# Nanobody mutants against a polymerase beta nucleotidyltransferase domain-containing protein

The starting design is a 124-residue nanobody that lies across helices and a strand of its target, a polymerase beta nucleotidyltransferase domain-containing protein.

Target sequence: MAARKDKQLVYKKIKDYLQNLKRNNIAVWRLYLYGSYAKDTYNSESDIDLAVFLDRDDIDGFDEDVQLRKLRWNIDLRIEPHTFARSDFDETDPYIKEIIETGERIFDKSLSAE

Starting design: EVQLVESGGGVVQPGGSLRLSCAASGFTISEYKMYWYRQAAGIERELIASIITSTTAYYADSVKGRFTISRDNSENTMYLQMNSLRAEDTGLYYCVLFHIDIDAQRSEDSSAHWGQGTLVTVSS

Numbering is sequential along each chain rather than by an antibody scheme, and residues belong to the binder unless marked as the target's. In CDR3, Ile100 pairs its backbone with target Ile106 and rests against target Ile14, Lys15 and Leu18, while His99 and Ile102 both contact target Phe107. In CDR1, Glu31 forms a salt bridge with target Arg105, and Tyr35 hydrogen-bonds to target Lys7 and Glu104. All structures and binding changes are computed, not measured.

## Tyrosine 35 to tryptophan

Relative to the starting design, tyrosine 35 to tryptophan is predicted to bind far worse. Tyr35 packs against target Glu104 in addition to making its hydrogen bonds, whereas tryptophan only grazes target Lys7, Tyr11 and Glu104. The larger ring, lacking a hydroxyl, probably cannot meet these polar partners.

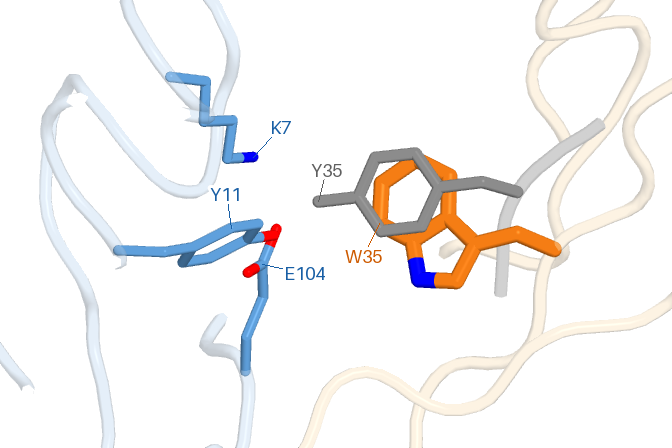
Tyrosine 35 (gray) to tryptophan (orange), with target Lys7, Tyr11 and Glu104 (blue). Here and below, any dashes link polar atoms that lie close in one sampled model; the text goes by what most predictions agree on, which may be fewer bonds.

## Tyrosine 32 to proline and tyrosine 58 to leucine

Tyrosine 32 to proline with tyrosine 58 to leucine gives much looser predicted binding than the parent sequence. Originally, Tyr32 lies against target Arg105 and Leu111, and Tyr58 hydrogen-bonds to target Arg4. The mutant cannot be placed reliably on the target, so its contacts are unknown. Proline may distort CDR1, but neither mutation is tested alone.

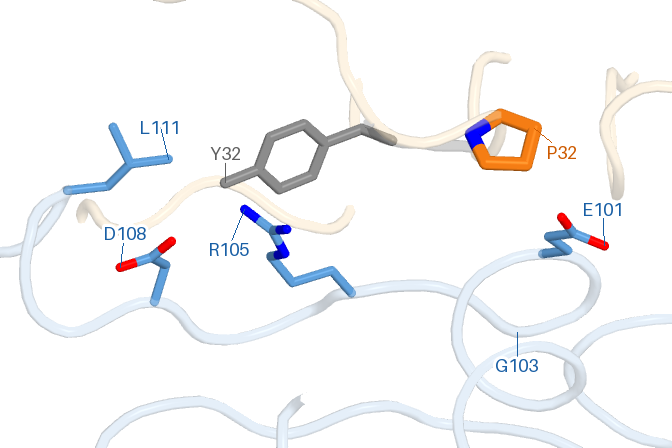
Tyrosine 32 to proline, overlaid on the parent pose, with target Arg105, Asp108 and Leu111.

## Histidine 99 to threonine

With histidine 99 to threonine, the modelled binder holds the target less firmly. His99 contacts target Ile106, Phe107 and Leu111 and hydrogen-bonds to the backbone of target Asp108. Threonine offers only a hydrogen bond to the backbone of target Ile106, and Phe27 also loses its packing against target Leu111. Threonine seems too small to cover this hydrophobic patch.

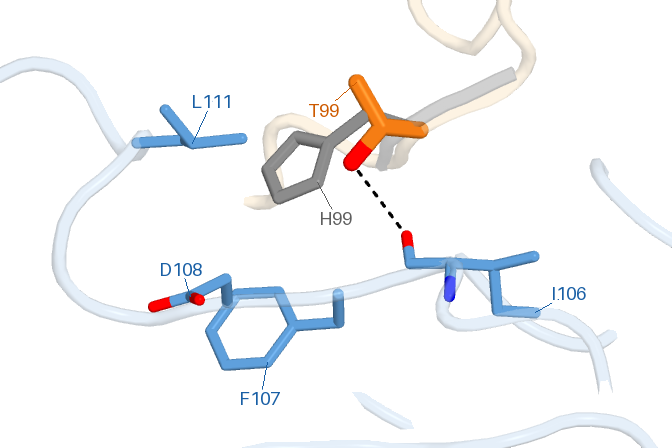
Histidine 99 to threonine, with target Ile106, Phe107, Asp108 and Leu111.

## Lysine 33 to histidine and histidine 99 to arginine

For lysine 33 to histidine with histidine 99 to arginine, we expect far weaker binding than the parent sequence's. Lys33, although close to the like-charged target Lys7, forms a salt bridge with target Asp40 and hydrogen-bonds to the backbone of target Ala38. No dependable pose emerges for the mutant. Replacing that lysine and bringing a charge to the hydrophobic patch under residue 99 could each contribute.

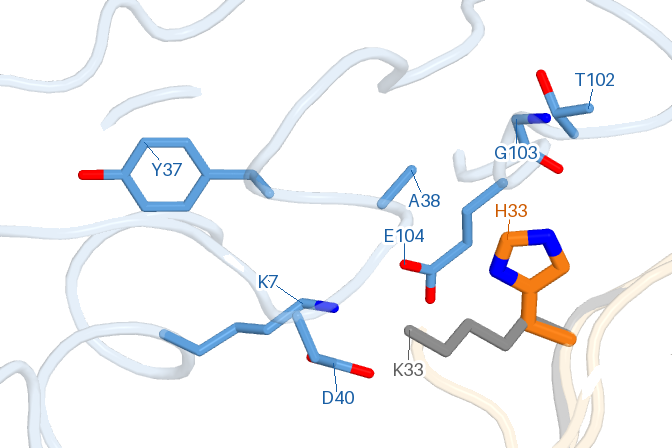
Lysine 33 to histidine, overlaid on the parent pose, with target Lys7, Ala38, Asp40 and Glu104.

## Arginine 106 to aspartate

Relative to the parent sequence, arginine 106 to aspartate is predicted to bind better. This CDR3 arginine has no lasting contact with the target, while aspartate forms a salt bridge with target Lys15, and Ile102 gains packing against target Gln19. Reversing the charge beside a lysine apparently outweighs any repulsion from nearby target Asp16. The mutant becomes the parent sequence.

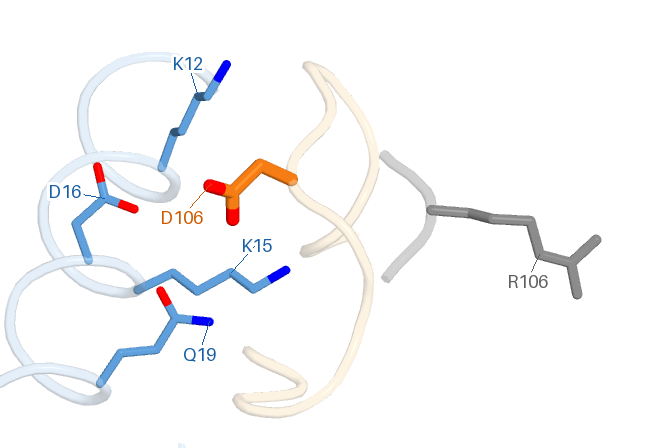
Arginine 106 to aspartate, with the earlier binder overlaid on the mutant pose, near target Lys15, Asp16 and Gln19.

## Glutamate 31 to aspartate and isoleucine 102 to leucine

Glutamate 31 to aspartate with isoleucine 102 to leucine is about indistinguishable from the parent sequence in predicted binding. The shorter acid keeps the salt bridge with target Arg105. Leu102 still contacts target Leu18 and Phe107 but loses target Gln19, while the Asp101 backbone gains a hydrogen bond to target Lys15. These changes may balance, and neither mutation is kept.

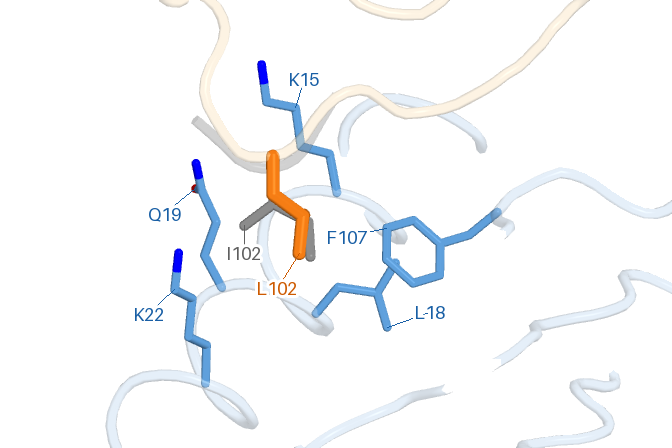
Isoleucine 102 to leucine, with target Leu18, Gln19 and Phe107.

## Tyrosine 35 to asparagine and glutamate 108 to glutamine

With tyrosine 35 to asparagine and glutamate 108 to glutamine, the modelled binder holds the target far less firmly. Asn35 loses the hydrogen bonds that tyrosine makes here to target Lys7, Tyr11 and Glu104, and Lys33 loses its bonds to target Ala38 and Asp40. Residue 108 has no stable contact in either form, so asparagine's short reach is the likelier cause, though it is not isolated.

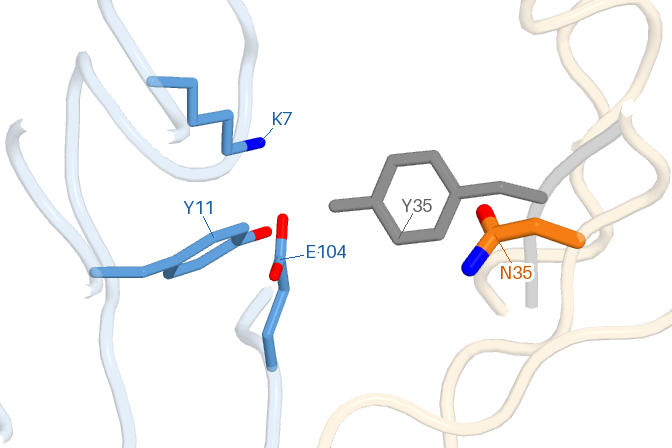
Tyrosine 35 to asparagine, with target Lys7, Tyr11 and Glu104.

## Threonine 55 to glycine and histidine 99 to leucine

For threonine 55 to glycine with histidine 99 to leucine, we expect stronger binding than the parent sequence's. Leu99 gives up the hydrogen bond to target Asp108 but still covers target Ile106, Phe107 and Leu111, which plausibly prefer a nonpolar partner. Tyr32 gains hydrogen bonds to target Arg105 and Asp108.

In CDR2, neither residue at 55 engages the target steadily, but neighbouring Ser54 now pairs its backbone with target Glu101, perhaps helped by glycine's flexibility. Either mutation could account for the gain, and both are carried forward.

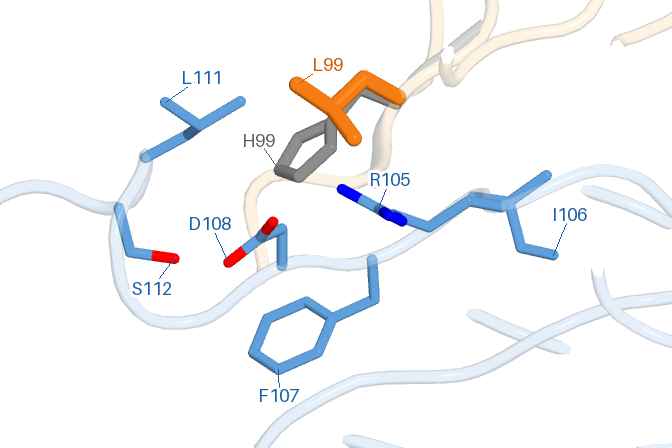
Histidine 99 to leucine, with target Ile106, Phe107, Asp108 and Leu111.

## Threonine 53 to arginine and phenylalanine 98 to tyrosine

Relative to the parent sequence, threonine 53 to arginine with phenylalanine 98 to tyrosine is predicted to bind about the same. Arg53 keeps threonine's contact with target Glu101, reaches target Ile100 and forms a salt bridge with target Glu91. Either ring at 98 rests against target Tyr11. The added contacts bring no evident benefit, and the parent sequence stands.

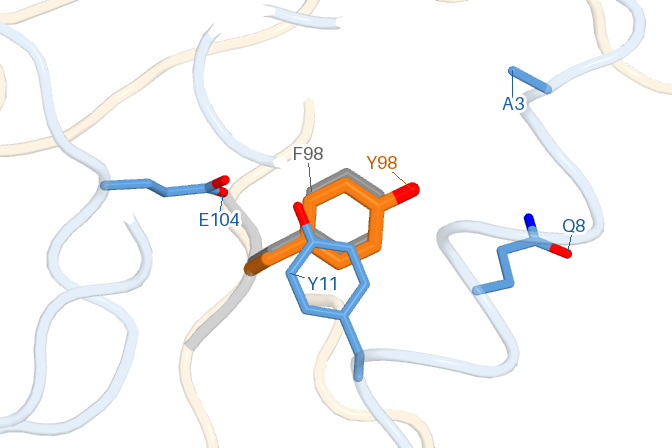
Phenylalanine 98 to tyrosine, with target Gln8, Tyr11 and Glu104.

## Tyrosine 58 to methionine and isoleucine 102 to histidine

Tyrosine 58 to methionine with isoleucine 102 to histidine gives looser predicted binding than the parent sequence. Tyr58 has no persistent contact in this parent, while methionine reaches target Asp40. His102 stays against target Lys22 and Phe107 but loses the packing with target Leu18 and the backbone hydrogen bond to target Gln19. A polar ring probably suits this largely nonpolar site less well, although Met58 may contribute.

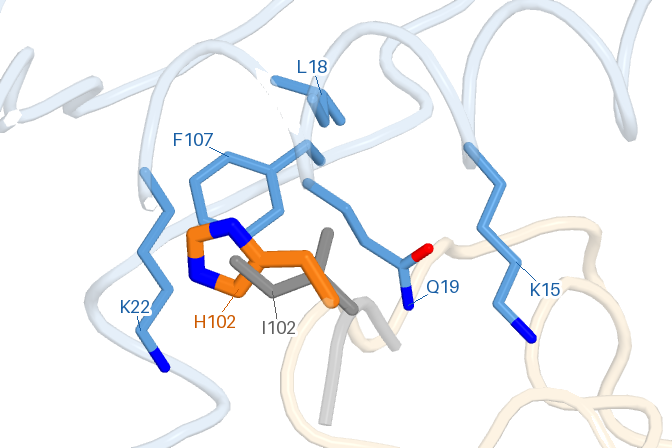
Isoleucine 102 to histidine, with target Leu18, Gln19, Lys22 and Phe107.

## Phenylalanine 27 to leucine and phenylalanine 98 to tyrosine

With phenylalanine 27 to leucine and phenylalanine 98 to tyrosine, the modelled binder holds the target about as firmly. Both side chains at 27 merely brush target Leu111, and Tyr98 keeps the contact with target Tyr11. Tyr32 loses its hydrogen bonds, while framework Glu46 gains contact with target Met1. These conservative mutations appear tolerated but are not retained.

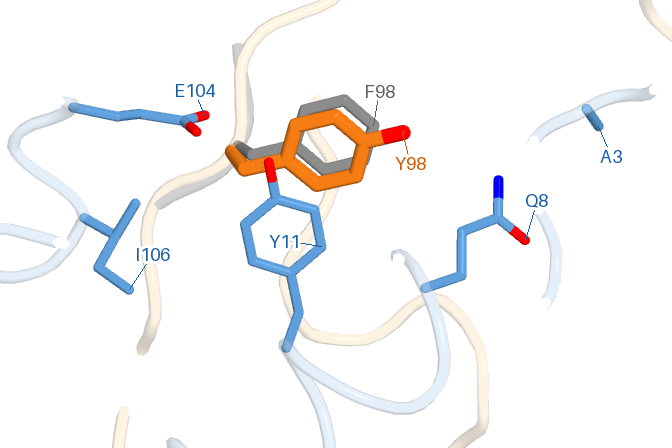
Phenylalanine 98 to tyrosine, with target Tyr11, Glu104 and Ile106.

## Phenylalanine 27 to leucine and isoleucine 100 to phenylalanine

For phenylalanine 27 to leucine with isoleucine 100 to phenylalanine, we expect weaker binding than the parent sequence's. Leu27 now sits against target Leu111, and Phe100 keeps all of isoleucine's partners while adding target Tyr11, so the contacts do not explain the decline. Because Leu27 is tolerated in the preceding mutant, crowding by Phe100 between the target's helix and strand is a plausible inference.

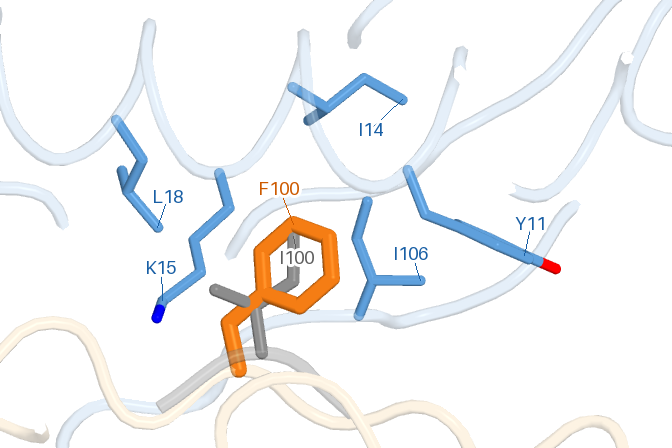
Isoleucine 100 to phenylalanine, with target Tyr11, Ile14, Lys15, Leu18 and Ile106.

## Leucine 99 to tryptophan and aspartate 101 to glutamate

Relative to the parent sequence, leucine 99 to tryptophan with aspartate 101 to glutamate is predicted to bind far worse. Trp99 retains target Leu111 but loses target Ile106 and Phe107, and either acid at 101 makes only glancing contact. Tyr32 also loses its hydrogen bonds. Tryptophan may be too bulky for the patch leucine covers, although the mutations are not separated.

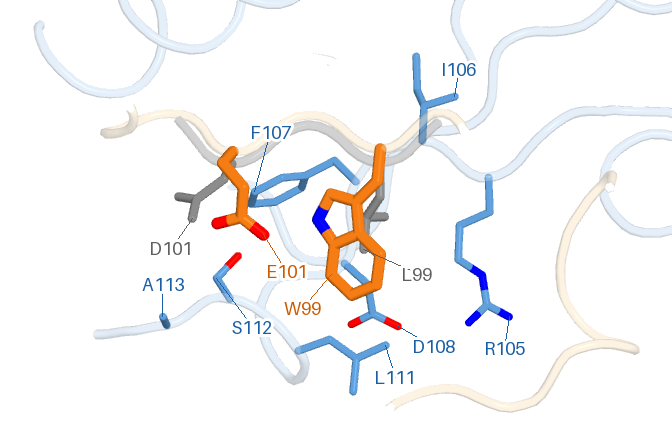
Leucine 99 to tryptophan and aspartate 101 to glutamate, with target Ile106, Phe107, Leu111, Ser112 and Ala113.

## Phenylalanine 98 to leucine

Phenylalanine 98 to leucine gives looser predicted binding than the parent sequence. Leucine still meets target Tyr11, but Tyr35 loses its hydrogen bond to target Lys7. A short, branched side chain may fit against the target's ring less well than phenylalanine does.

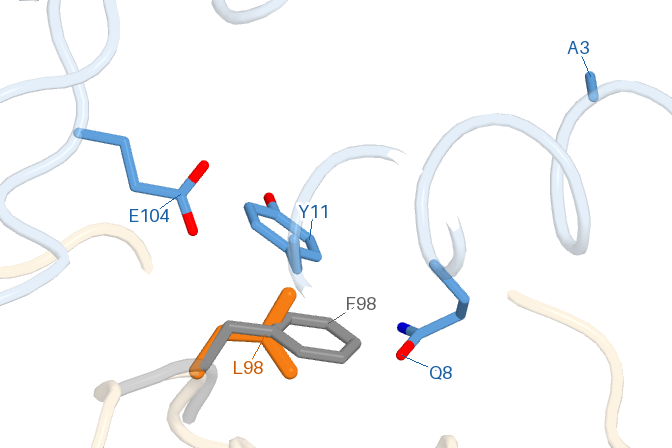
Phenylalanine 98 to leucine, with target Gln8, Tyr11 and Glu104.

## Serine 54 to lysine and glutamine 105 to aspartate

With serine 54 to lysine and glutamine 105 to aspartate, the modelled binder holds the target about as firmly. Lys54 preserves serine's packing and backbone pairing with target Glu101, suggesting that the side chain matters little here. Asp105 makes a backbone hydrogen bond to target Lys15, which glutamine only skims. Neither mutation is kept.

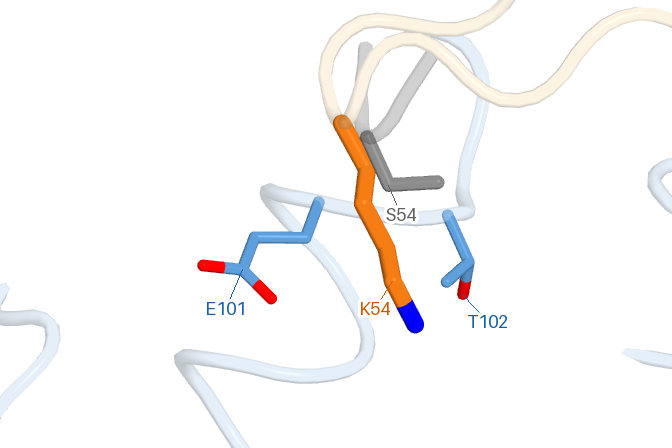
Serine 54 to lysine, with target Glu101 and Thr102.

## Phenylalanine 98 to methionine and glutamine 105 to tyrosine

For phenylalanine 98 to methionine with glutamine 105 to tyrosine, we expect binding on par with the parent sequence's. Met98 stays against target Tyr11, and residue 105 still scarcely reaches target Lys15. Tyr35 again loses its bond to target Lys7, so that loss alone is unlikely to explain the Leu98 result. Flexible methionine may adapt to the ring better than leucine. The parent sequence is unchanged.

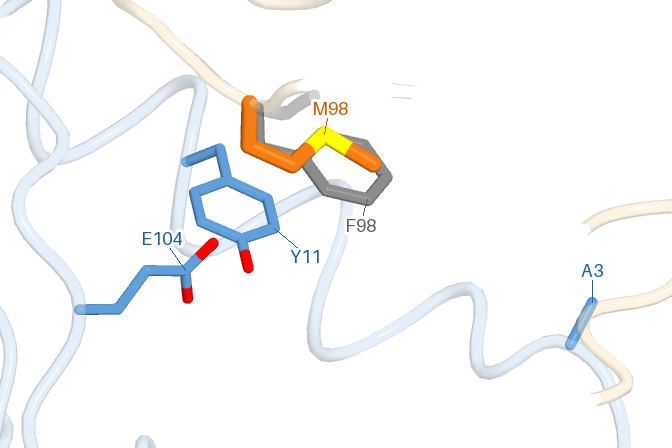
Phenylalanine 98 to methionine, with target Ala3, Tyr11 and Glu104.

## Phenylalanine 27 to asparagine and isoleucine 102 to leucine

Relative to the parent sequence, phenylalanine 27 to asparagine with isoleucine 102 to leucine is predicted to bind far worse. Asn27 loses a marginal contact with target Leu111, Leu102 loses target Gln19 and Lys22, and the Tyr32 hydrogen bonds disappear. Leu102 is tolerated in an earlier pairing, which suggests, without proving, that CDR1 needs a hydrophobic residue at 27 to hold its shape.

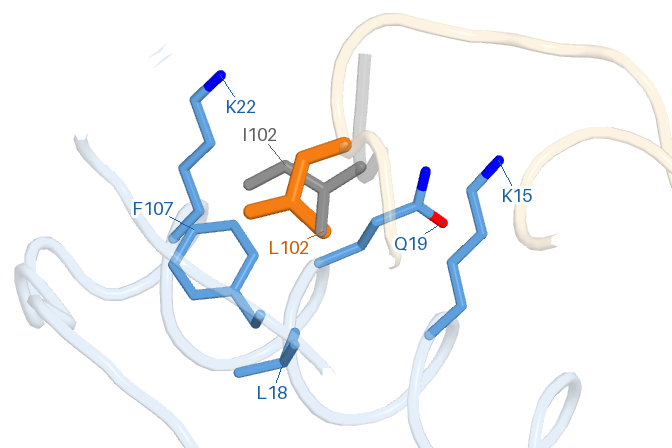
Isoleucine 102 to leucine, with target Leu18, Gln19, Lys22 and Phe107.

## Aspartate 109 to histidine and serine 111 to isoleucine

Aspartate 109 to histidine with serine 111 to isoleucine gives tighter predicted binding than the parent sequence. Ser111 hardly reaches target Tyr11 and Lys12, whereas isoleucine packs against target Tyr11 and Lys15. His109 loses aspartate's faint contact with target Gln8, and the salt bridge from Asp106 to target Lys15 also disappears. Added nonpolar packing along the helix is the likelier source of the gain, though His109 may contribute. Both mutations are kept.

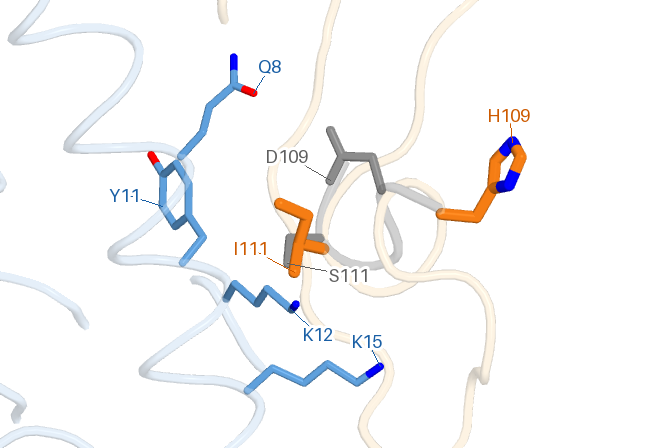
Serine 111 to isoleucine and aspartate 109 to histidine, with target Gln8, Tyr11, Lys12 and Lys15.

## The resulting design and the target's preferences

The best design carries threonine 55 to glycine, histidine 99 to leucine, arginine 106 to aspartate, aspartate 109 to histidine and serine 111 to isoleucine. It is predicted to bind far better than the starting design, with a confidently modelled interface.

Final design: EVQLVESGGGVVQPGGSLRLSCAASGFTISEYKMYWYRQAAGIERELIASIITSGTAYYADSVKGRFTISRDNSENTMYLQMNSLRAEDTGLYYCVLFLIDIDAQDSEHSIAHWGQGTLVTVSS

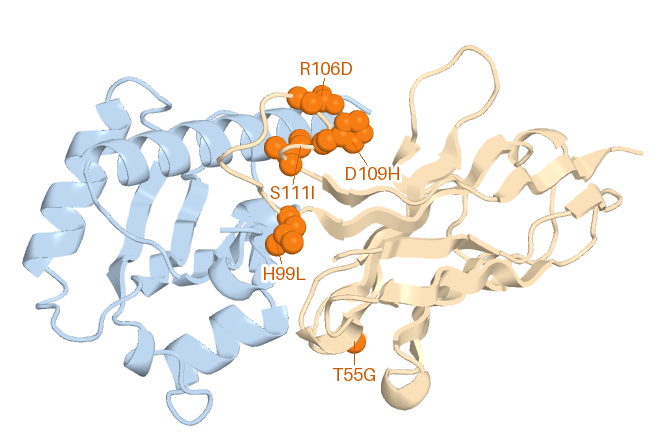
The final complex, with the target pale blue, the binder pale orange and side chains that differ from the start as orange spheres.

The predictions favor medium-sized aliphatic side chains in CDR3: Leu99 over target Ile106, Phe107 and Leu111, Ile100 between helix and strand, Ile102 against target Leu18, and Ile111 against target Tyr11 and Lys15. Position 98 accepts phenylalanine, tyrosine or methionine against target Tyr11. Aspartate is preferred to arginine at 106, near target Lys15, even though its salt bridge does not persist.

Around this core, the favored designs make polar contacts: Tyr35 with target Glu104, an acid at 31 and Tyr32 with target Arg105, Lys33 with target Ala38, and the backbone of residue 54 with target Glu101.

Single mutants argue against tryptophan at 35, threonine at 99 and leucine at 98. Less directly, paired mutants argue against asparagine at 27 or 35, proline at 32, arginine or tryptophan at 99, phenylalanine at 100 and histidine at 102.